Researcher: What surface does this antibody Fv cover on its target?

Modeller: It covers a patch made mostly of loops, with a little helix and several acidic side chains, on a YbhB/YbcL family Raf kinase inhibitor-like protein from Microbacteriaceae. All structures and outcomes here are computed, and none is confirmed by experiment.

Researcher: The target sequence is: MPNDPYEKLAPVPKLAVRAPFTNGDTLPDANVAPSHGGQGRSPALEWDAVDGAAAYLVTCYDPDAPTMSGFWHWVVYNIPGGVTSLPEGAGTGDEVDLPEGAKAGFNETLGREYRGAAPPAGHGPHRYFFTVSALDATLDIPDNLTGARVNFMAREHVIARGHVHAVFENTGA

The starting design, our first baseline, is: VH: EVQLQESGPSLVKPSQTLSLTCSVTGDSSKKKAWSWIRKFPGNKLEYMGYITSKRTTFYHPSLKSRISITRDTSKNQHYLQLSSVTTEDTATYYCANVKLVYWGEGTLVTVSA VL: DIVLTQSPATLSVTPGDSVSLSCRASQSIMRLLHWYQQKSHESPRLLIKYASNLESGIPSRFSGSGSGTDFTLSINSVETEDFGMYFCQQKLSLPFTFGGGTKLEIK

This is the structural model for those sequences.
Amino acid sequence: MPNDPYEKLAPVPKLAVRAPFTNGDTLPDANVAPSHGGQGRSPALEWDAVDGAAAYLVTCYDPDAPTMSGFWHWVVYNIPGGVTSLPEGAGTGDEVDLPEGAKAGFNETLGREYRGAAPPAGHGPHRYFFTVSALDATLDIPDNLTGARVNFMAREHVIARGHVHAVFENTGA
Amino acid sequence: EVQLQESGPSLVKPSQTLSLTCSVTGDSSKKKAWSWIRKFPGNKLEYMGYITSKRTTFYHPSLKSRISITRDTSKNQHYLQLSSVTTEDTATYYCANVKLVYWGEGTLVTVSA
Amino acid sequence: DIVLTQSPATLSVTPGDSVSLSCRASQSIMRLLHWYQQKSHESPRLLIKYASNLESGIPSRFSGSGSGTDFTLSINSVETEDFGMYFCQQKLSLPFTFGGGTKLEIK
């Protein structure tokens, strides 16, 4: 059974998350890195509003990356509680292109943009989990944290969580 | 208050290059992405493309062989070039931020002989 | 490209009437639809984000609803300053296409 990135998290109510793909679909070329034939844009995302949410945390995480701790492709927190959607390409790396109040944490390349899928050849498919966490407070945290650290700092504030994932494989061709 | 203003020629001959400037005032951020939109006679709006602070661009597929969007952050300006224009390019051209909250006043460009 | 079809093309009303403008997408766009108003000789103005979120400074007589492929902009008790063009725009995928517009005019 593949590694479940949610297995050890404190249980919370589920929220529905939607994207231009459903669980197990091939990740669209729009969301794949240019080096692998894509356009490198973050997907459009939408989720159900959660009563009591002051903010949302949106991440893209590859647990299959050969780093012993996965690869965080995108980290956006403090999305205002009244906002339940992001358009395609929101992850430019510039916070002014996100909803007002939202902040970008560091992805695994220490940038703030959405990093498109670029798995190594010969690994088989990697899974790309787009997770939305509803928070009961905005996070007052340093602005230089990576995805794992942002999730750790948010852990006591999460009141609901949901995700959708897609897969992408670099066949070496 | 953020204000955008388009400038450039109002009349362009067919086959020439249409060049417009968008000047931004009231916004000290150099990190916004900027877009161009045009409105044809008959009220049809077309999203032409954008440029990010890192100069990554998107261009509408129907325009990508003819369009160039560039920026000069020191002048707080961004630019549209559309080559090989025809009368079908007659439109009011708007600049806006990528969120389409701040729009310029628009400039009518007529393409005719 | 995702096609947005707005209906009716023209809607003639008397001030005080309540109206609904339709926008239909050629495929599901979830709730990623924005509404804009454009009065004569003015730039477009953002009214509604993400199908139903009223933009700051927009009167509460405007509201939006829908998801998937069918969306509605409602104006409760039309005022004289509301006459003009209304456009929908999808934000699901680039290019972010617009609908053909609905003209709201005085009867």
């Amino acid at each position: 059974m593949p590694n479940d990135p949610y297995e050890k998290l404190a249980p919370v109510p589920k929220l529905a998350v939607r994207a231009p793909f459903t669980n197990g679909d091939t990740l669209p070329d729009a969301n794949v890195a240019p080096s692998h034939g894509g356009q490198g844009r973050s997907p459009a995302l939408e989720w159900d509003a959660v009563d009591g949410a002051a903010a949302y945390l949106v991440t893209c995480y590859d647990p299959d990356a050969p780093t012993m701790s996965g690869f965080w492709h995108w980290v956006v927190y403090n999305i205002p509680g009244g906002v339940t959607s992001l358009p395609e390409g929101a992850g430019t790396g510039d916070e002014v292109d996100l909803p007002e109040g939202a902040k970008a944490g560091f992805n695994e390349t220490l940038g703030r943009e959405y990093r498109g899928a670029a798995p190594p050849a010969g690994h088989g498919p990697h899974r790309y989990f787009f997770t939305v966490s509803a928070l009961d407070a905005t996070l007052d945290i340093p602005d230089n944290l990576t995805g794992a650290r942002v999730n750790f700092m948010a852990r006591e504030h999460v009141i609901a969580r949901g995700h959708v994932h897609a897969v992408f494989e670099n066949t070496g061709a | 208050e953020v204000q955008l203003q388009e400038s450039g020629p109002s009349l362009v001959k067919p086959s020439q290059t249409l060049s417009l400037t968008c000047s931004v005032t009231g916004d000290s951020s150099k990190k916004k992405a900027w877009s161009w939109i045009r409105k044809f006679p008959g009220n049809k709006l077309e999203y032409m493309g954008y440029i990010t602070s890192k100069r990554t661009t998107f261009y509408h597929p129907s325009l990508k062989s003819r369009i160039s969007i560039t920026r000069d952050t020191s002048k707080n300006q961004h630019y549209l070039q559309l080559s090989s224009v025809t009368t079908e390019d007659t439109a009011t051209y708007y600049c806006a931020n990528v969120k389409l909250v701040y729009w310029g006043e628009g400039t009518l460009v007529t393409v005719s002989a | 490209d995702i096609v947005l079809t707005q209906s009716p093309a023209t809607l003639s009303v008397t001030p005080g009437d309540s109206v609904s403008l339709s926008c239909r997408a050629s495929q599901s766009i979830m709730r990623l639809l924005h509404w804009y108003q454009q009065k004569s000789h003015e730039s477009p103005r953002l009214l509604i984000k993400y199908a139903s979120n009223l933009e700051s400074g927009i009167p509460s007589r405007f509201s939006g609803s829908g998801s998937g492929t069918d969306f509605t902009l409602s104006i409760n008790s039309v005022e004289t300053e509301d006459f003009g063009m209304y456009f929908c725009q999808q934000k699901l995928s680039l290019p972010f296409t617009f609908g053909g517009g609905t003209k709201l005019e005085i009867k």

Numbering runs sequentially along each chain, without an antibody scheme. Light-chain S93 grazes target E88, while light-chain L94 rests against target R41 and hydrogen-bonds to E88 through its backbone. Is the S93H/L94N variant a stronger binder?

Modeller: No, it is predicted to be far weaker. It has no reliable placement on the target, so there are no new contacts to interpret, and neither change can be blamed individually.

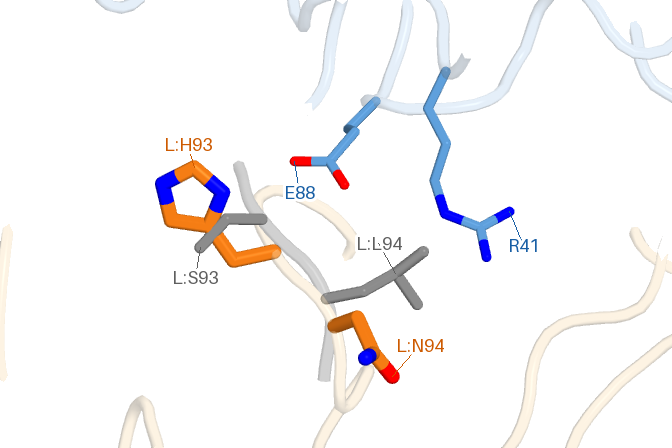
Light-chain S93H/L94N is shown by target R41 and E88, with old side chains gray, new ones orange and target residues blue. Here and below, any dashes link polar atoms that lie close in one sampled model; the text follows the consensus of the predictions, so the two can differ.

Researcher: Heavy-chain K99 hydrogen-bonds to the target backbone at V96 and L98 and lies against D97 and L98. Following K99Q, how does binding compare?

Modeller: It is predicted to be comparable, and the baseline stays. Glutamine keeps only the D97 contact, while heavy-chain K54 gains one with target D94. The lysine's hydrogen bonds seem dispensable, or their loss is offset.

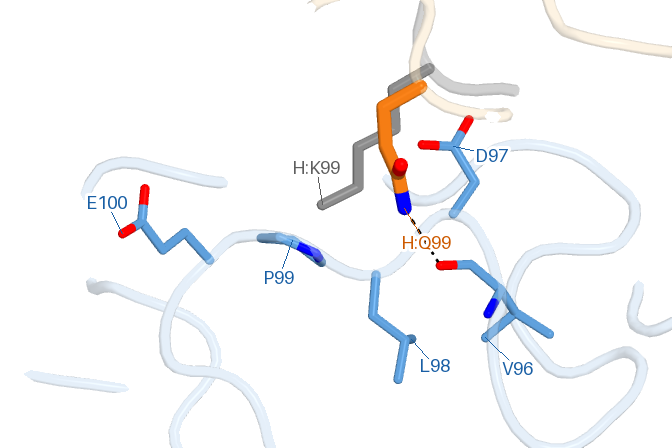
Heavy-chain K99Q is shown beside target V96, D97 and L98.

Researcher: Heavy-chain F58 only brushes target R41. In which direction does F58L push binding?

Modeller: Sharply downward in the prediction, with no dependable bound arrangement. So faint an original contact doesn't explain the drop.

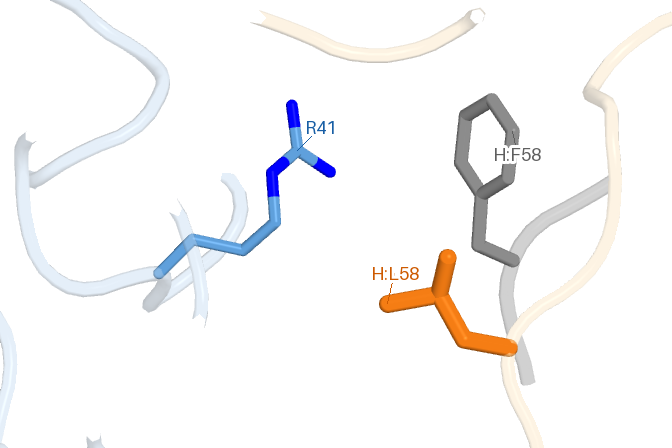
Heavy-chain F58L is shown near target R41.

Researcher: Light-chain Y50, in CDR-L2, lies against target S85 and P87, and light-chain L94 meets target R41 and E88. Does Y50N/L94Y make a stronger binder?

Modeller: Yes, it is predicted to be stronger and becomes the baseline. The asparagine hydrogen-bonds to S85. The tyrosine keeps the leucine's contacts and adds packing against E88, and light-chain L32 reaches target A44. A small polar partner plausibly suits the serine, and a broad ring can span R41 and E88, but the credit belongs to the pair.

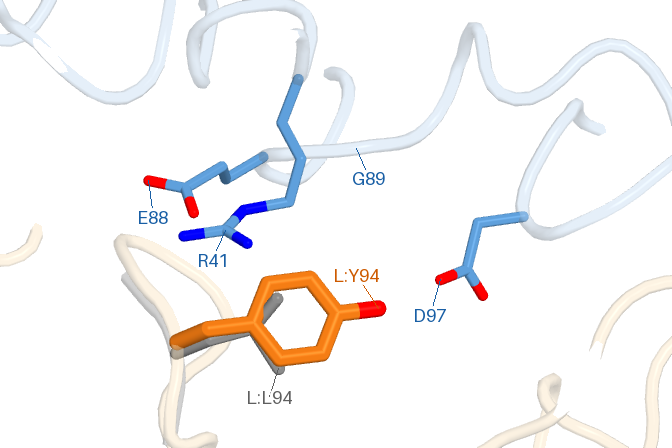
Light-chain L94Y is shown among target R41, E88, G89 and D97.

Researcher: That light-chain Y94 now lies across target R41 and E88. How does Y94R compare?

Modeller: It is expected to bind far worse, and no trustworthy pose emerges. Although arginine could pair with E88, it would also bring positive charge next to R41, which may repel it.

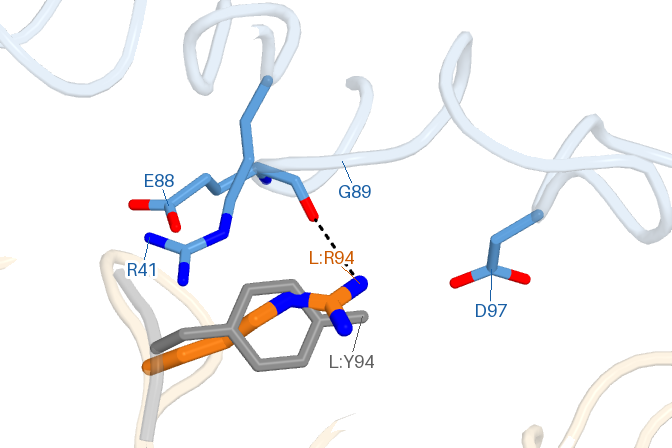
Light-chain Y94R is shown with target R41 and E88.

Researcher: Light-chain M30, in CDR-L1, sits against target R18, A19, A44 and E46. Which way does M30F move binding?

Modeller: Upward, as modelled, so the change is kept. Phenylalanine covers R18, A19 and E46, although both this position and light-chain L32 lose touch with A44. A rigid, flat ring may fit this surface better than flexible methionine.

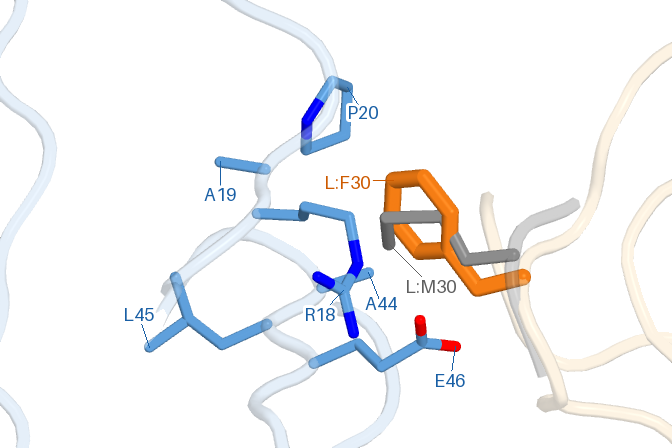
Light-chain M30F is shown against target R18, A19, A44 and E46.

Researcher: Light-chain R31 packs against target E46, forming a salt bridge and a backbone hydrogen bond with it. It also hydrogen-bonds to target T84 and the W47 backbone, though it sits near the like charge of R18. Is R31L stronger?

Modeller: No, it is predicted to be weaker. Only the backbone bond to E46 survives. Leucine cannot reproduce arginine's polar network, which apparently outweighs any repulsion from R18.

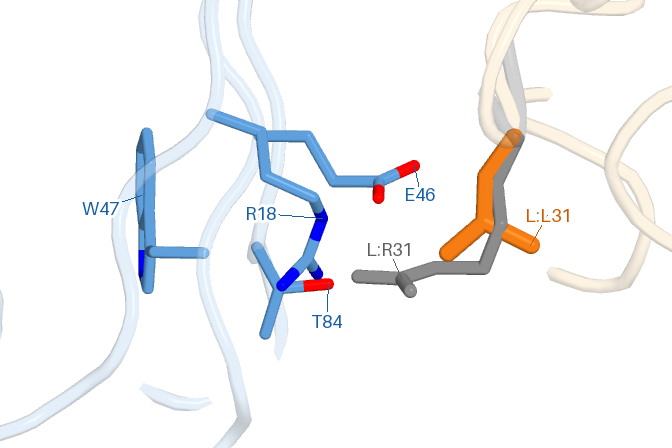
Light-chain R31L is shown with target R18, E46, W47 and T84.

Researcher: Light-chain L32 nestles against target S85 and P87. Following L32Y, how does the binder compare?

Modeller: Its computed binding is far worse, without a credible docked position. Tyrosine is probably too large for the space leucine fills.

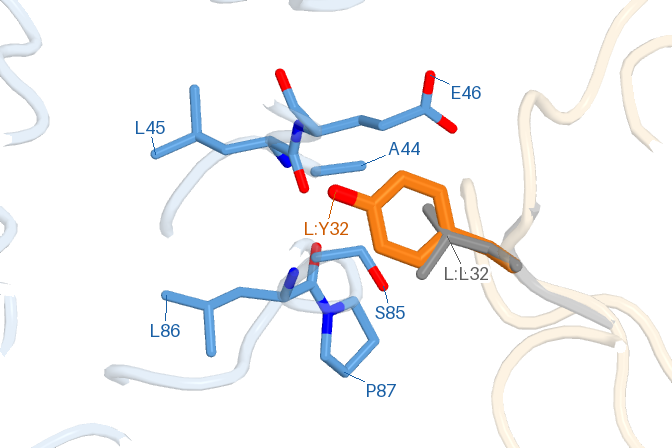
Light-chain L32Y is laid onto the earlier design's pose, beside target A44, S85, L86 and P87.

Researcher: In CDR-L3, light-chain L92 touches target A44, and light-chain Y94 spans target R41 and E88. Where does L92K/Y94Q push binding?

Modeller: Nowhere much in the prediction, so the baseline stands. Lysine reaches target P20 as well as A44, glutamine keeps the tyrosine's contacts, and light-chain F30 picks up A44. A ring may be unnecessary at light-chain 94, though the changes could be cancelling each other.

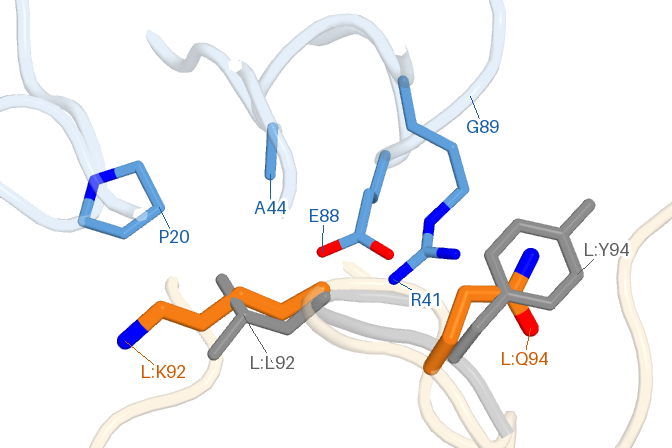
Light-chain L92K/Y94Q is shown with target P20, R41, A44 and E88.

Researcher: So light-chain L92 is still against target A44. Is the L92F variant a stronger binder?

Modeller: Yes, stronger by prediction, and it is the new baseline. Phenylalanine covers target P20 and A44, and light-chain L32 gains contact with target L86. Aromatic rings often stack well on proline, which may be the advantage here.

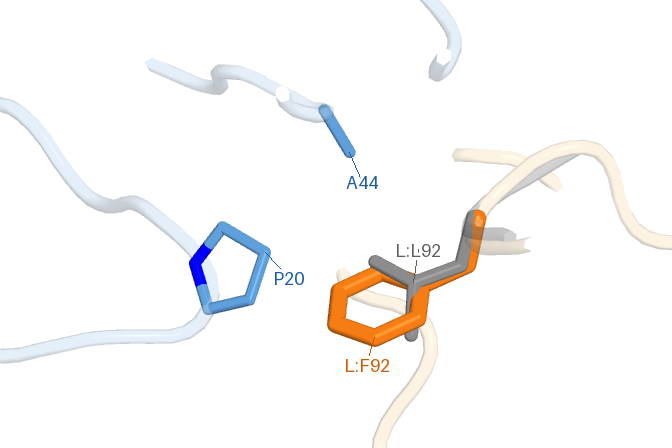
Light-chain L92F is shown beside target P20 and A44.

Researcher: Heavy-chain S53, in CDR-H2, hydrogen-bonds to target D94. How does binding compare after S53N?

Modeller: It is modelled as comparable, and the serine stays. Asparagine merely skims target G93 and D94, but heavy-chain K54 forms a salt bridge with D94, perhaps making up for the lost bond.

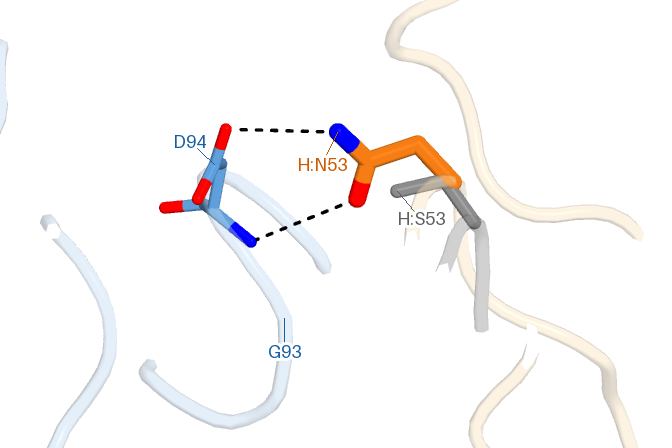
Heavy-chain S53N is shown near target G93 and D94.

Researcher: Heavy-chain K32, in CDR-H1, leans on V96 in the target's helical stretch. In which direction does K32Y push binding?

Modeller: Predicted binding goes upward, and the change joins the baseline. Tyrosine also leans on V96, while heavy-chain K54 loses its salt bridge with target E113. No new contact explains the gain, though a ring may simply cover the nonpolar valine better.

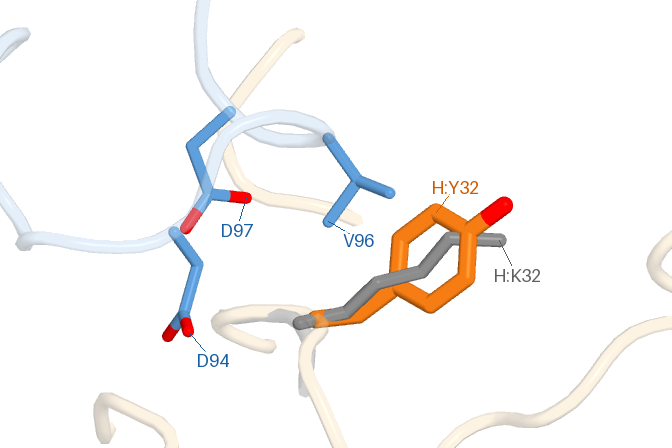
Heavy-chain K32Y is shown with target D94, V96 and D97.

Researcher: Light-chain F96 makes only glancing contact with target E88. Is F96D stronger?

Modeller: No, it is expected to be far weaker. Aspartate just brushes target R41. Heavy-chain Y50 and F58 engage R41 and heavy-chain K99 meets target L98, but packing is lost between heavy-chain V98 and target D97, light-chain L32 and target S85, and light-chain Y94 and target E88. The ring may support the surrounding loops, and a negative charge near E88 may add to the cost.

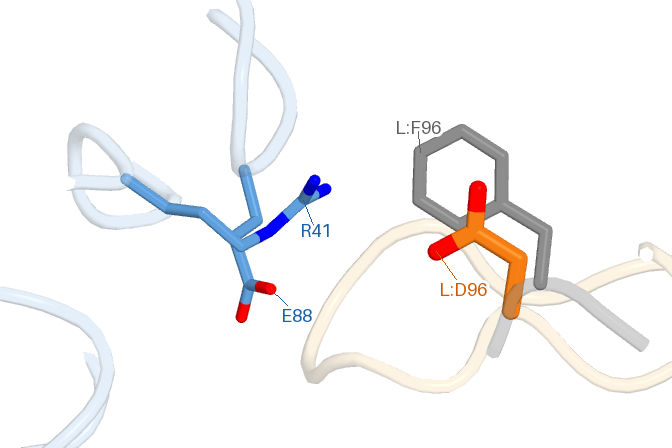
Light-chain F96D is shown by target R41 and E88.

Researcher: Heavy-chain F58 and light-chain S93 lightly touch target R41 and E88, respectively. How does heavy-chain F58A/light-chain S93K compare?

Modeller: It binds comparably in the prediction and is not adopted. Both contacts remain faint. Heavy-chain K54 regains its bridge to target E113, while heavy-chain S53 loses its bond to target D94 and light-chain Y94 its packing against E88. The ring at heavy-chain 58 seems inessential in this setting, leaving the F58L result unexplained.

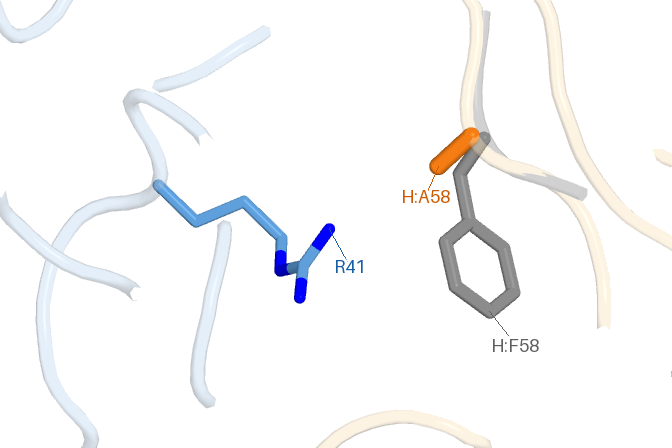
Heavy-chain F58A is shown near target R41.

Researcher: Heavy-chain K31 rests on target D94. Which way does K31H move binding?

Modeller: Computed binding stays put, as does the baseline. Histidine only skirts target D94, V96 and D97, and heavy-chain K54 comes against target E113. The original lysine's contact appears to contribute little.

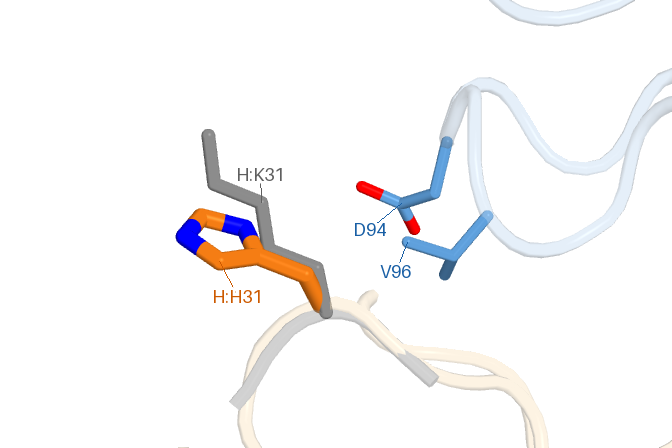
Heavy-chain K31H is shown beside target D94 and V96.

Researcher: With heavy-chain K31 still on target D94, and heavy-chain Y50 grazing target R41, is K31Q/Y50F a stronger binder?

Modeller: No, it is predicted to be weaker. Glutamine hardly reaches target D94, V96 and D97, and phenylalanine makes no consistent contact, although heavy-chain K30 and F58 now meet target V96 and R41, respectively. Since histidine is tolerated at heavy-chain 31, the missing tyrosine hydroxyl is a suspect, but no variant isolates it.

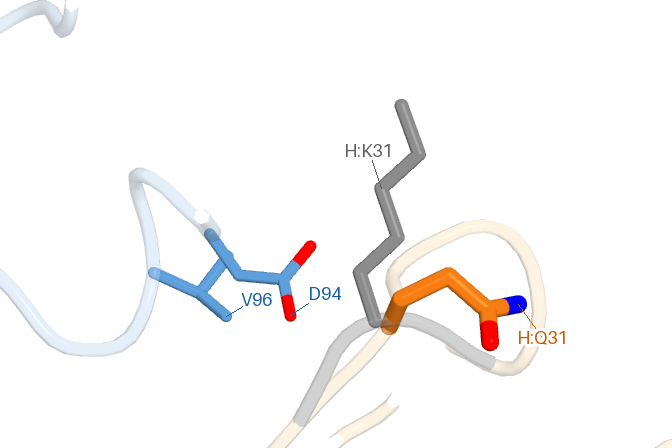
Heavy-chain K31Q is shown with target D94 and V96.

Researcher: Heavy-chain S53 hydrogen-bonds to target D94, and light-chain F92 covers target P20 and A44. Following S53R/F92I, how does the binder compare?

Modeller: It is predicted to bind far worse. Arginine forms salt bridges with target D94 and E95, and nearby heavy-chain residues gain packing. However, isoleucine misses P20, light-chain L32 leaves A44, heavy-chain Y32 leaves target V96, and heavy-chain A33 loses its backbone bond to target D97. Either change could be responsible; the new charge pairs seemingly cannot repay the disturbed fit.

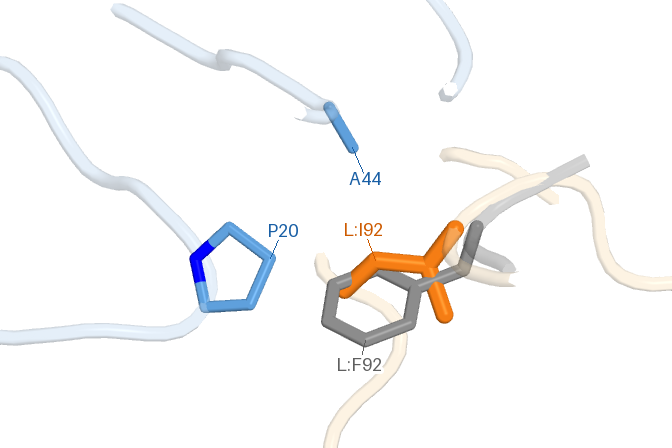
Light-chain F92I is shown beside target P20 and A44.

Researcher: Which design comes out best overall?

Modeller: The one carrying heavy-chain K32Y and light-chain M30F/Y50N/L92F/L94Y. It is predicted to bind far better than the start, with a confidently modelled interface.

Its sequence is: VH: EVQLQESGPSLVKPSQTLSLTCSVTGDSSKKYAWSWIRKFPGNKLEYMGYITSKRTTFYHPSLKSRISITRDTSKNQHYLQLSSVTTEDTATYYCANVKLVYWGEGTLVTVSA VL: DIVLTQSPATLSVTPGDSVSLSCRASQSIFRLLHWYQQKSHESPRLLIKNASNLESGIPSRFSGSGSGTDFTLSINSVETEDFGMYFCQQKFSYPFTFGGGTKLEIK

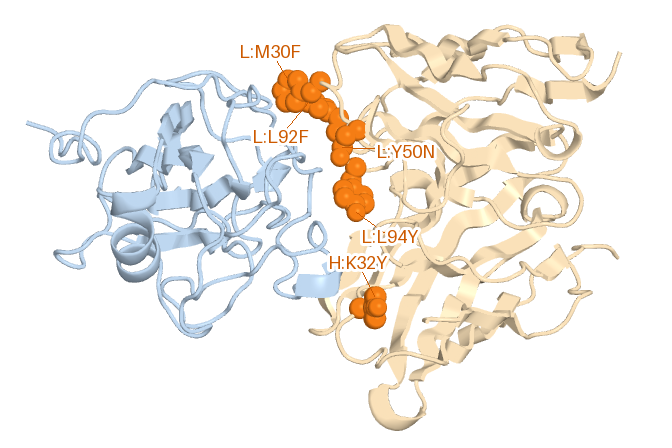
The whole final complex is shown with the target pale blue, the binder pale orange and side chains that differ from the start as orange spheres.

Researcher: What does this target want from a binder?

Modeller: The predictions favor aromatic rings at particular sites: light-chain F30 over target R18, A19 and E46, light-chain F92 over target P20 and A44, and heavy-chain Y32 on target V96. They also favor light-chain N50 and Y94 as a pair, the first bonding to target S85 and the second spanning target R41 and E88, where glutamine may serve too.

They favor keeping light-chain R31 for its polar network around target E46, a modest hydrophobic side chain at light-chain 32, and light-chain F96 despite its slight contact. Heavy-chain 31, 53 and 99 each accept a polar replacement without predicted gain.

In the light chain, they argue against leucine at 31, tyrosine at 32, arginine at 94, aspartate at 96 and the S93H/L94N pair. They also disfavor heavy-chain F58L, heavy-chain K31Q/Y50F and heavy-chain S53R/light-chain F92I. Although the surface is acidic, no variant that adds positive charge improves predicted binding, so the predictions favor close-fitting rings around the existing polar anchor.